# Tuning a nanobody against Gsl1434

The target is the bacterial protein Gsl1434.

Target sequence: MLEYILEFPEQLAGKTPDEIARMIGELPVGWQTETLRKGSKKGQGWVLREYNLEGQPTGRMIRWHPGGGRHGPQPYWRVNTFNGKSDIIC

Starting nanobody, numbered sequentially along the chain: EVQLVESGGGLVQPGGSLRLSCAASGFTIYSFNMSWVRQAPGKGLEWVSYIWGHLDVGNYADSVKGRFTISRDNSKNTLYLQMNSLRAEDTASYYCARRAHGTRYGAVWGQGTLVTVSS

All structures and binding outcomes here are computed predictions, not measurements.

## Trial 1

Q: What does L55F, in the nanobody's CDR2, do to the starting design?

A: It is predicted to weaken binding. L55 rests against the target's P17 and W46, while the variant cannot be docked with confidence. Phenylalanine is also hydrophobic, but its rigid ring may fit this spot less well than leucine.

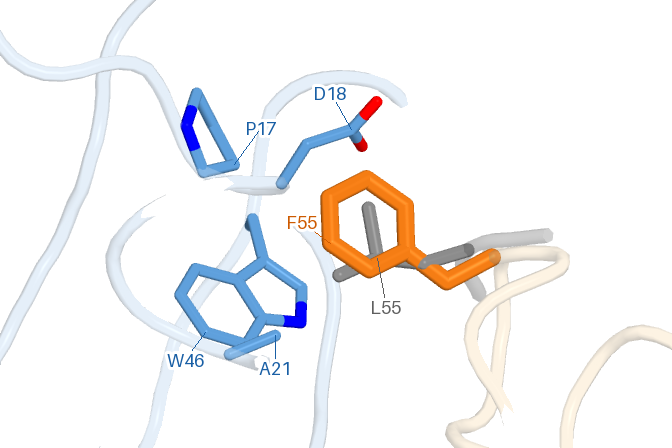
L55F near target P17, D18, A21 and W46, with the old side chain in gray, the new one in orange and target residues in blue. Each close-up shows one of several predicted models, with close polar atoms joined by dashes; the discussion ignores those that don't recur across predictions.

## Trial 2

Q: How does the starting design respond to G53V in CDR2?

A: Predicted binding is reduced. G53 only grazes the target's T33 and W46, and with valine no reliable binding mode emerges. A side chain that branches so close to the backbone may crowd the gap or strain the loop.

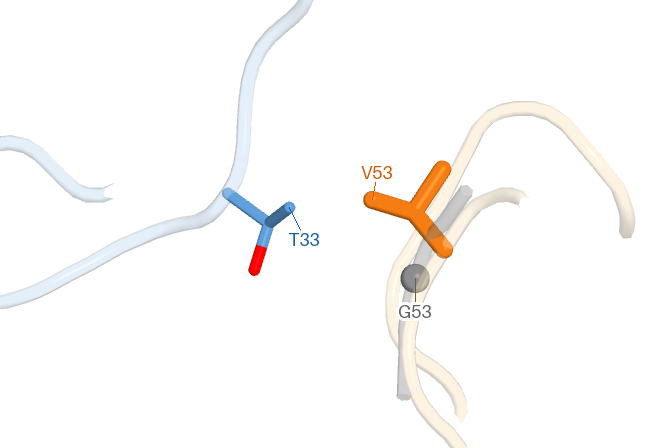
G53V beside target T33.

## Trial 3

Q: What happens with V57K in CDR2 and Y105V in CDR3?

A: The pair is computed to be unfavorable. Nanobody V57 lies against D18, A21 and R22 on a target helix, whereas Y105 has no consistent contact. Lysine would bring a positive charge near R22, but the variant's placement is uncertain and neither substitution can be singled out.

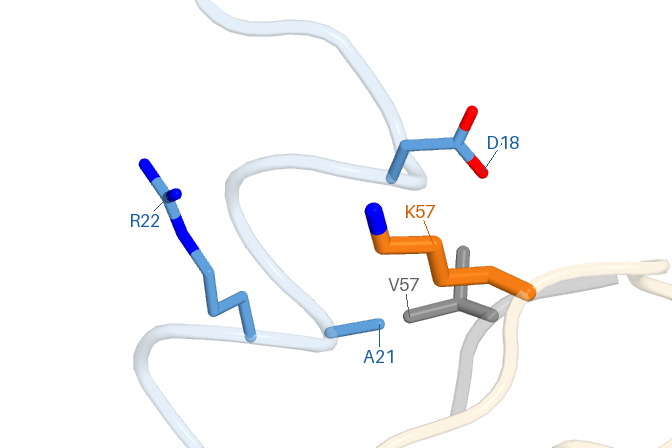
V57K near target D18, A21 and R22.

## Trial 4

Q: How do the CDR2 substitutions Y50V and L55Y fare together?

A: The modelled interface deteriorates, leaving no dependable pose. Nanobody Y50 covers the target's G25 and E26 and hydrogen-bonds to the backbone of L27, a bond valine's side chain cannot make. Tyrosine at 55 again puts a ring where leucine meets target P17 and W46. Either could be costly.

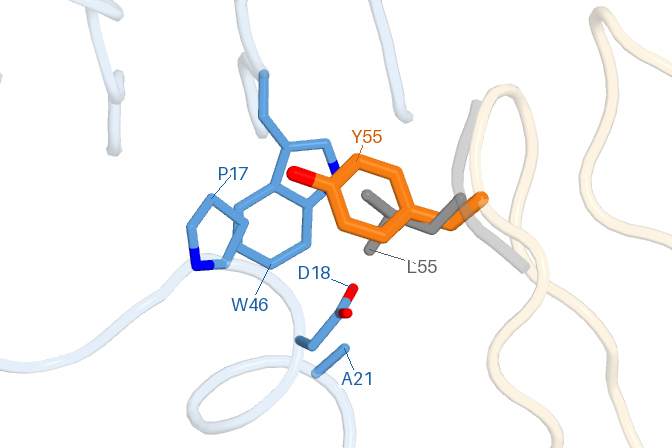
L55Y near target P17, D18, A21 and W46.

## Trial 5

Q: What comes of pairing N33H in CDR1 with Y105T in CDR3?

A: They are predicted to weaken binding, and the complex becomes uncertain. Nanobody N33 hydrogen-bonds to target T33, and the larger histidine may not reproduce that geometry. Y105 has no stable contact to lose here, though an indirect effect remains possible.

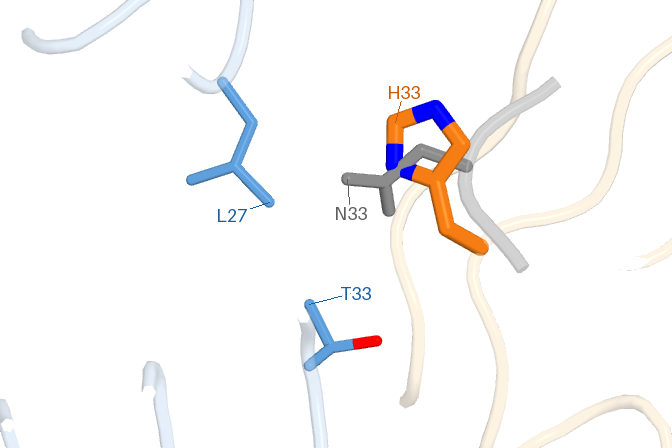
N33H near target L27 and T33.

## Trial 6

Q: What if CDR2 takes L55G and V57L?

A: Predicted binding is reduced, with no trustworthy arrangement of the two proteins. Glycine removes the side chain that meets the target's P17 and W46, while leucine adds length against its D18, A21 and R22. Lost packing and crowding are both plausible. The starting design remains the current lead.

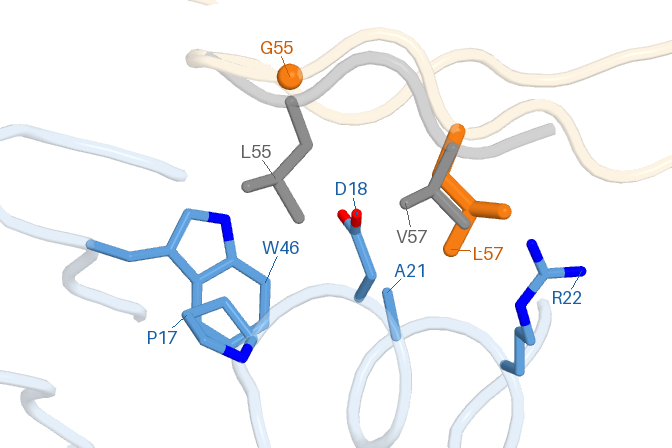
V57L and L55G near target P17, D18, A21, R22 and W46.

## Trial 7

Q: What is the effect of G53A in CDR2?

A: It is predicted to strengthen binding. Where glycine merely brushes the target, alanine packs against T33 and makes a backbone hydrogen bond to W46, although nanobody H101 loses its hydrogen bond to target Q32. Taken with G53V, this suggests room for a methyl group and little more. G53A is carried forward in the current lead.

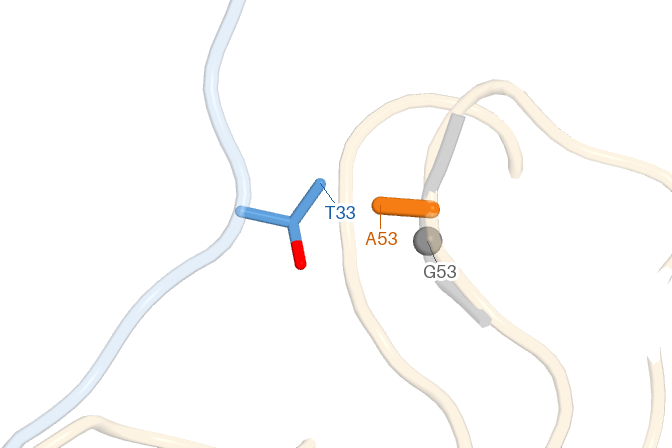
G53A beside target T33.

## Trial 8

Q: How does the current lead respond to H54F in CDR2 and T103G in CDR3?

A: The modelled interface improves, and both substitutions are kept. H54 lies on the target's E34 and T35, and F54 extends that contact to T33, perhaps because its larger nonpolar ring covers their carbon atoms better. T103 skims target V29, while G103 skims G30, N52 and L53. Nanobody R99 also trades a hydrogen bond to the backbone of target L27 for a salt bridge with E26. Neither substitution can be credited alone.

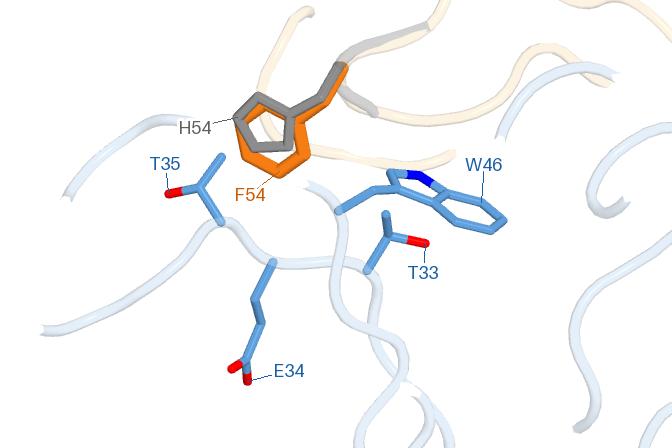
H54F near target T33, E34, T35 and W46.

## Trial 9

Q: What follows from F54S in CDR2 together with H101Y in CDR3?

A: Predicted binding is sharply reduced, and no convincing complex forms. Serine is probably too small to replace F54's coverage of target T33, E34 and T35. Tyrosine may also disturb the packing and hydrogen bond between nanobody H101 and target Q32. The current lead stays.

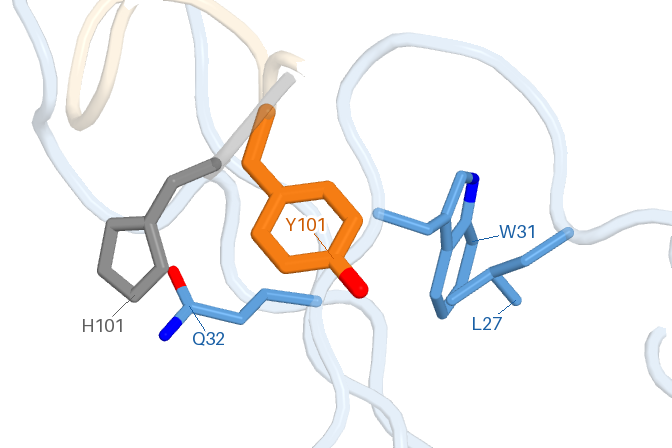
H101Y near target L27, W31 and Q32.

## Trial 10

Q: What do Y50F and W52F, both in CDR2, do to the current lead?

A: The pair is computed to be favorable and is carried forward. F50 gives up tyrosine's hydrogen bond to the backbone of target L27, but packs on L27 as well as E26. F52 loses tryptophan's hydrogen bonds to the backbone of target A21 and G25, along with its G25 packing, yet still contacts A21, I24, L27 and W46.

Meanwhile, nanobody A53 regains a backbone hydrogen bond to target W46, and R99 regains its bond to the L27 backbone. The smaller rings may let neighboring residues settle more closely on this largely hydrophobic patch.

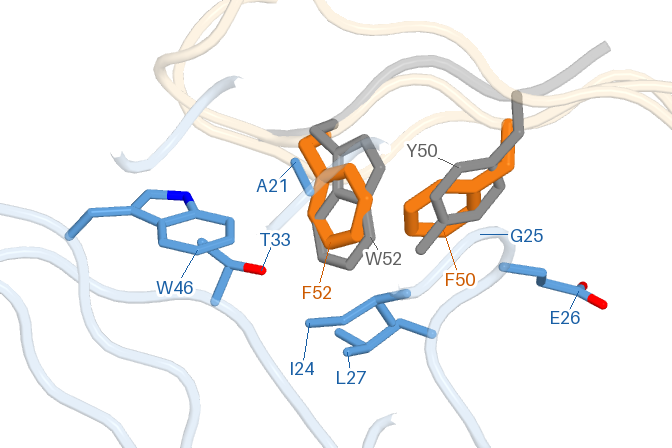
W52F and Y50F near target A21, I24, G25, E26, L27, T33 and W46.

## Trial 11

Q: How does N33D in CDR1 fare alongside F52W in CDR2?

A: The modelled interface deteriorates, so neither is kept. D33 preserves the hydrogen bond to target T33. W52 retains phenylalanine's packing, reaches target L48 and bonds to the A21 backbone. However, nanobody A53 loses its bond to target W46, and N59 loses its bonds to the backbone of A21 and G25. Tryptophan may displace its neighbors, though this trial cannot separate that from aspartate's charge.

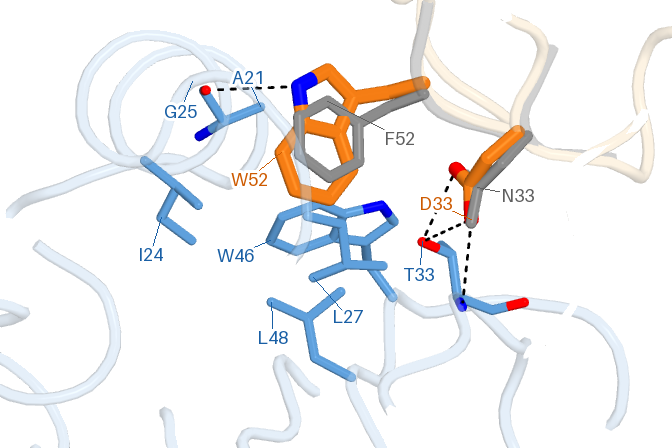
F52W and N33D near target A21, I24, G25, L27, T33, W46 and L48.

## Trial 12

Q: What happens when N33Y in CDR1 accompanies R104H in CDR3?

A: They are predicted to weaken binding greatly, and the variant finds no credible pose. Tyrosine may be too bulky where nanobody N33 bonds to target T33. R104 bonds to target Q32 through its backbone, which histidine could in principle also do, so the contacts do not reveal its share of the loss.

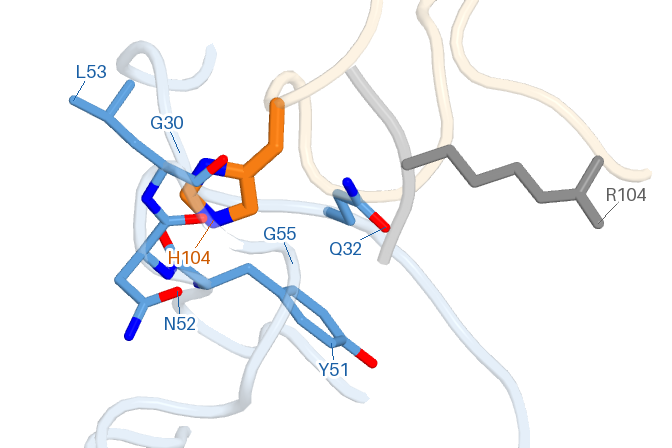
R104H, with the variant laid onto the earlier design's pose, near target G30, Q32, Y51, N52, L53 and G55.

## Trial 13

Q: What is the result of F50W with F54G in CDR2?

A: The combination is computed to be strongly unfavorable, with no reliable docking. Tryptophan may overfill the place where F50 meets the target's E26 and L27. Glycine removes the ring lying across its T33, E34 and T35. Either change could account for the result.

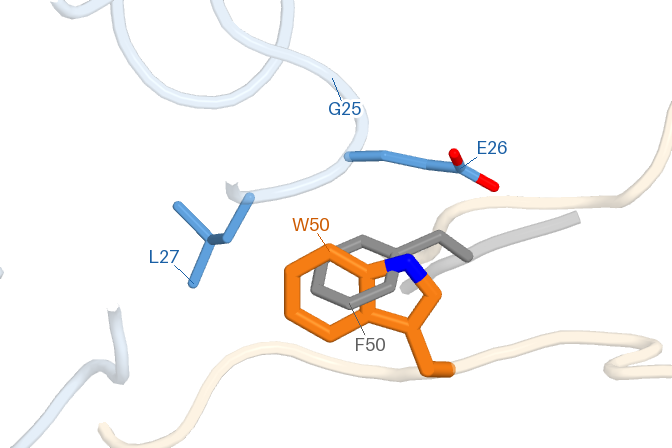
F50W near target G25, E26 and L27.

## Trial 14

Q: How does F50I in CDR2 compare with the current lead?

A: Predicted binding is reduced. F50 packs against target E26 and L27, whereas isoleucine only brushes G25 and L27. Nanobody F52 also loses contact with target I24, and R99 loses its salt bridge to E26. Hydrophobicity alone seems insufficient here, as the ring's reach appears to support nearby contacts.

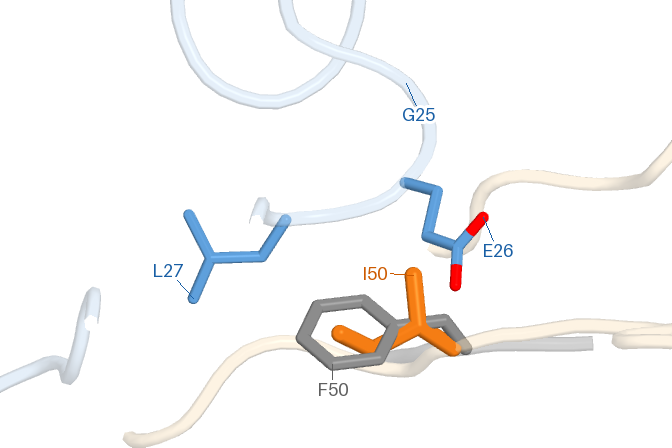
F50I near target G25, E26 and L27.

## Trial 15

Q: What do F54Y and N59L do together in CDR2?

A: The modelled interface deteriorates severely. Y54 keeps contact with target E34 and T35 but leaves T33. L59 still packs on target G25, but lacks the amide with which asparagine bonds to the backbone of A21 and G25. Nanobody F50 and F52 also lose target L27 and I24, respectively. The missing amide is a plausible cause, though the added hydroxyl may contribute.

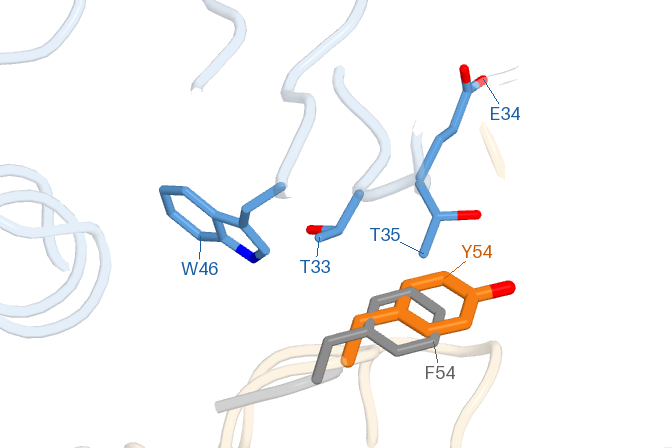
F54Y near target T33, E34, T35 and W46.

## Trial 16

Q: What comes of F52I in CDR2 with Y105F in CDR3?

A: Predicted binding falls steeply, and the nanobody can no longer be placed with confidence. Isoleucine may fail to span the target's A21, I24, L27 and W46 as F52 does. Y105 packs on target L53 in the current lead, so removing its hydroxyl could matter too.

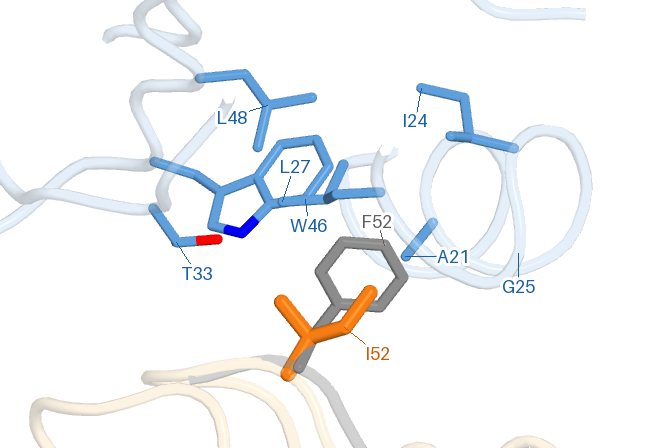
F52I near target A21, I24, G25, L27, T33, W46 and L48.

## Trial 17

Q: What does L55F in CDR2 do when made on the current lead?

A: It is predicted to weaken binding greatly. Leucine contacts target P17 and W46, while phenylalanine leaves W46 and lies against P17, D18 and A21. Nanobody F52 gains target L48, but A53 loses its backbone bond to W46. The ring seems to turn toward the helix at the expense of W46, which may also explain trial 1.

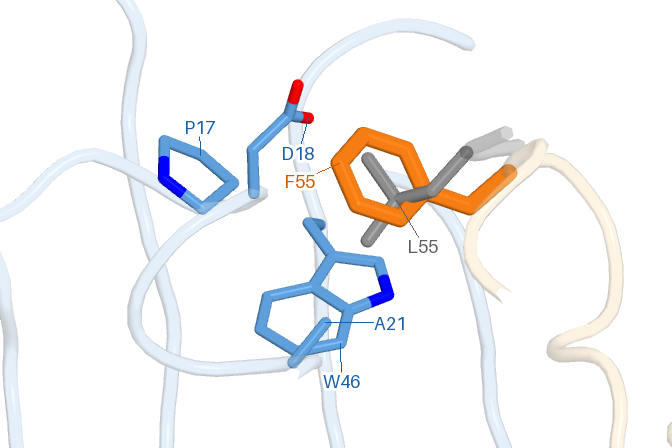
L55F near target P17, D18, A21 and W46.

## Trial 18

Q: What does F52W in CDR2 do by itself?

A: It is computed to be strongly unfavorable. As in trial 11, tryptophan adds contact with target L48 and a bond to the A21 backbone, while nanobody A53 and N59 lose their hydrogen bonds to the target. These losses therefore do not require N33D. With F50 in place, the smaller ring at 52 is preferred, probably because it leaves room for those bonds.

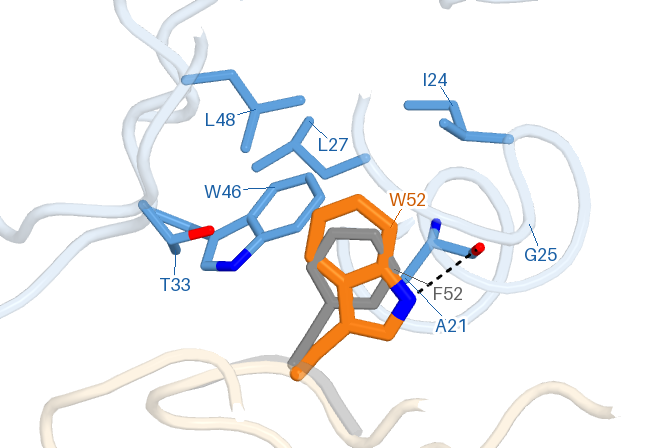
F52W near target A21, I24, G25, L27, T33, W46 and L48.

## What this target wants from a binder

The best design is the one from trial 10, carrying Y50F, W52F, G53A, H54F and T103G. Its predicted binding is far better than the starting design's, and its modelled interface is moderately confident.

Final sequence: EVQLVESGGGLVQPGGSLRLSCAASGFTIYSFNMSWVRQAPGKGLEWVSFIFAFLDVGNYADSVKGRFTISRDNSKNTLYLQMNSLRAEDTASYYCARRAHGGRYGAVWGQGTLVTVSS

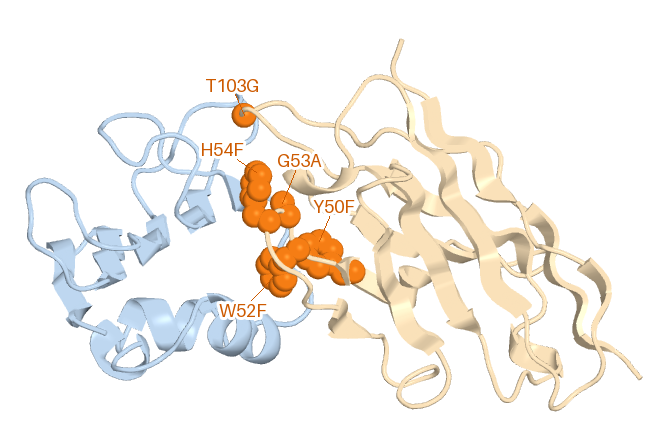
The whole final complex, with the target in pale blue, the nanobody in pale orange and side chains that differ from the start as orange spheres.

The predictions favor a closely fitted, mostly nonpolar CDR2. Phenylalanine suits position 50 against target E26 and L27, and position 52 against A21, I24, L27 and W46. Alanine fits at 53 beside target T33, and phenylalanine at 54 covers T33 through T35, although its benefit is seen only together with T103G. Leucine at 55 meets target P17 and W46, and valine at 57 rests on the helix.

Polar contacts surround this core. Nanobody N33 bonds to target T33, N59 to the backbone of A21 and G25, and R99 to E26 and the L27 backbone. The CDR3 backbone from G102 to R104 engages target Q32. Nanobody Y105 adds packing on target L53, and framework W47 on E26.

The models argue most directly against isoleucine at 50, tryptophan at 52 alongside F50, valine at 53 and phenylalanine at 55. Paired substitutions also suggest caution about enlarging 33, shrinking 54 or removing the amide at 59. Overall, the predictions favor side chains that fill their space while preserving their neighbors' hydrogen bonds.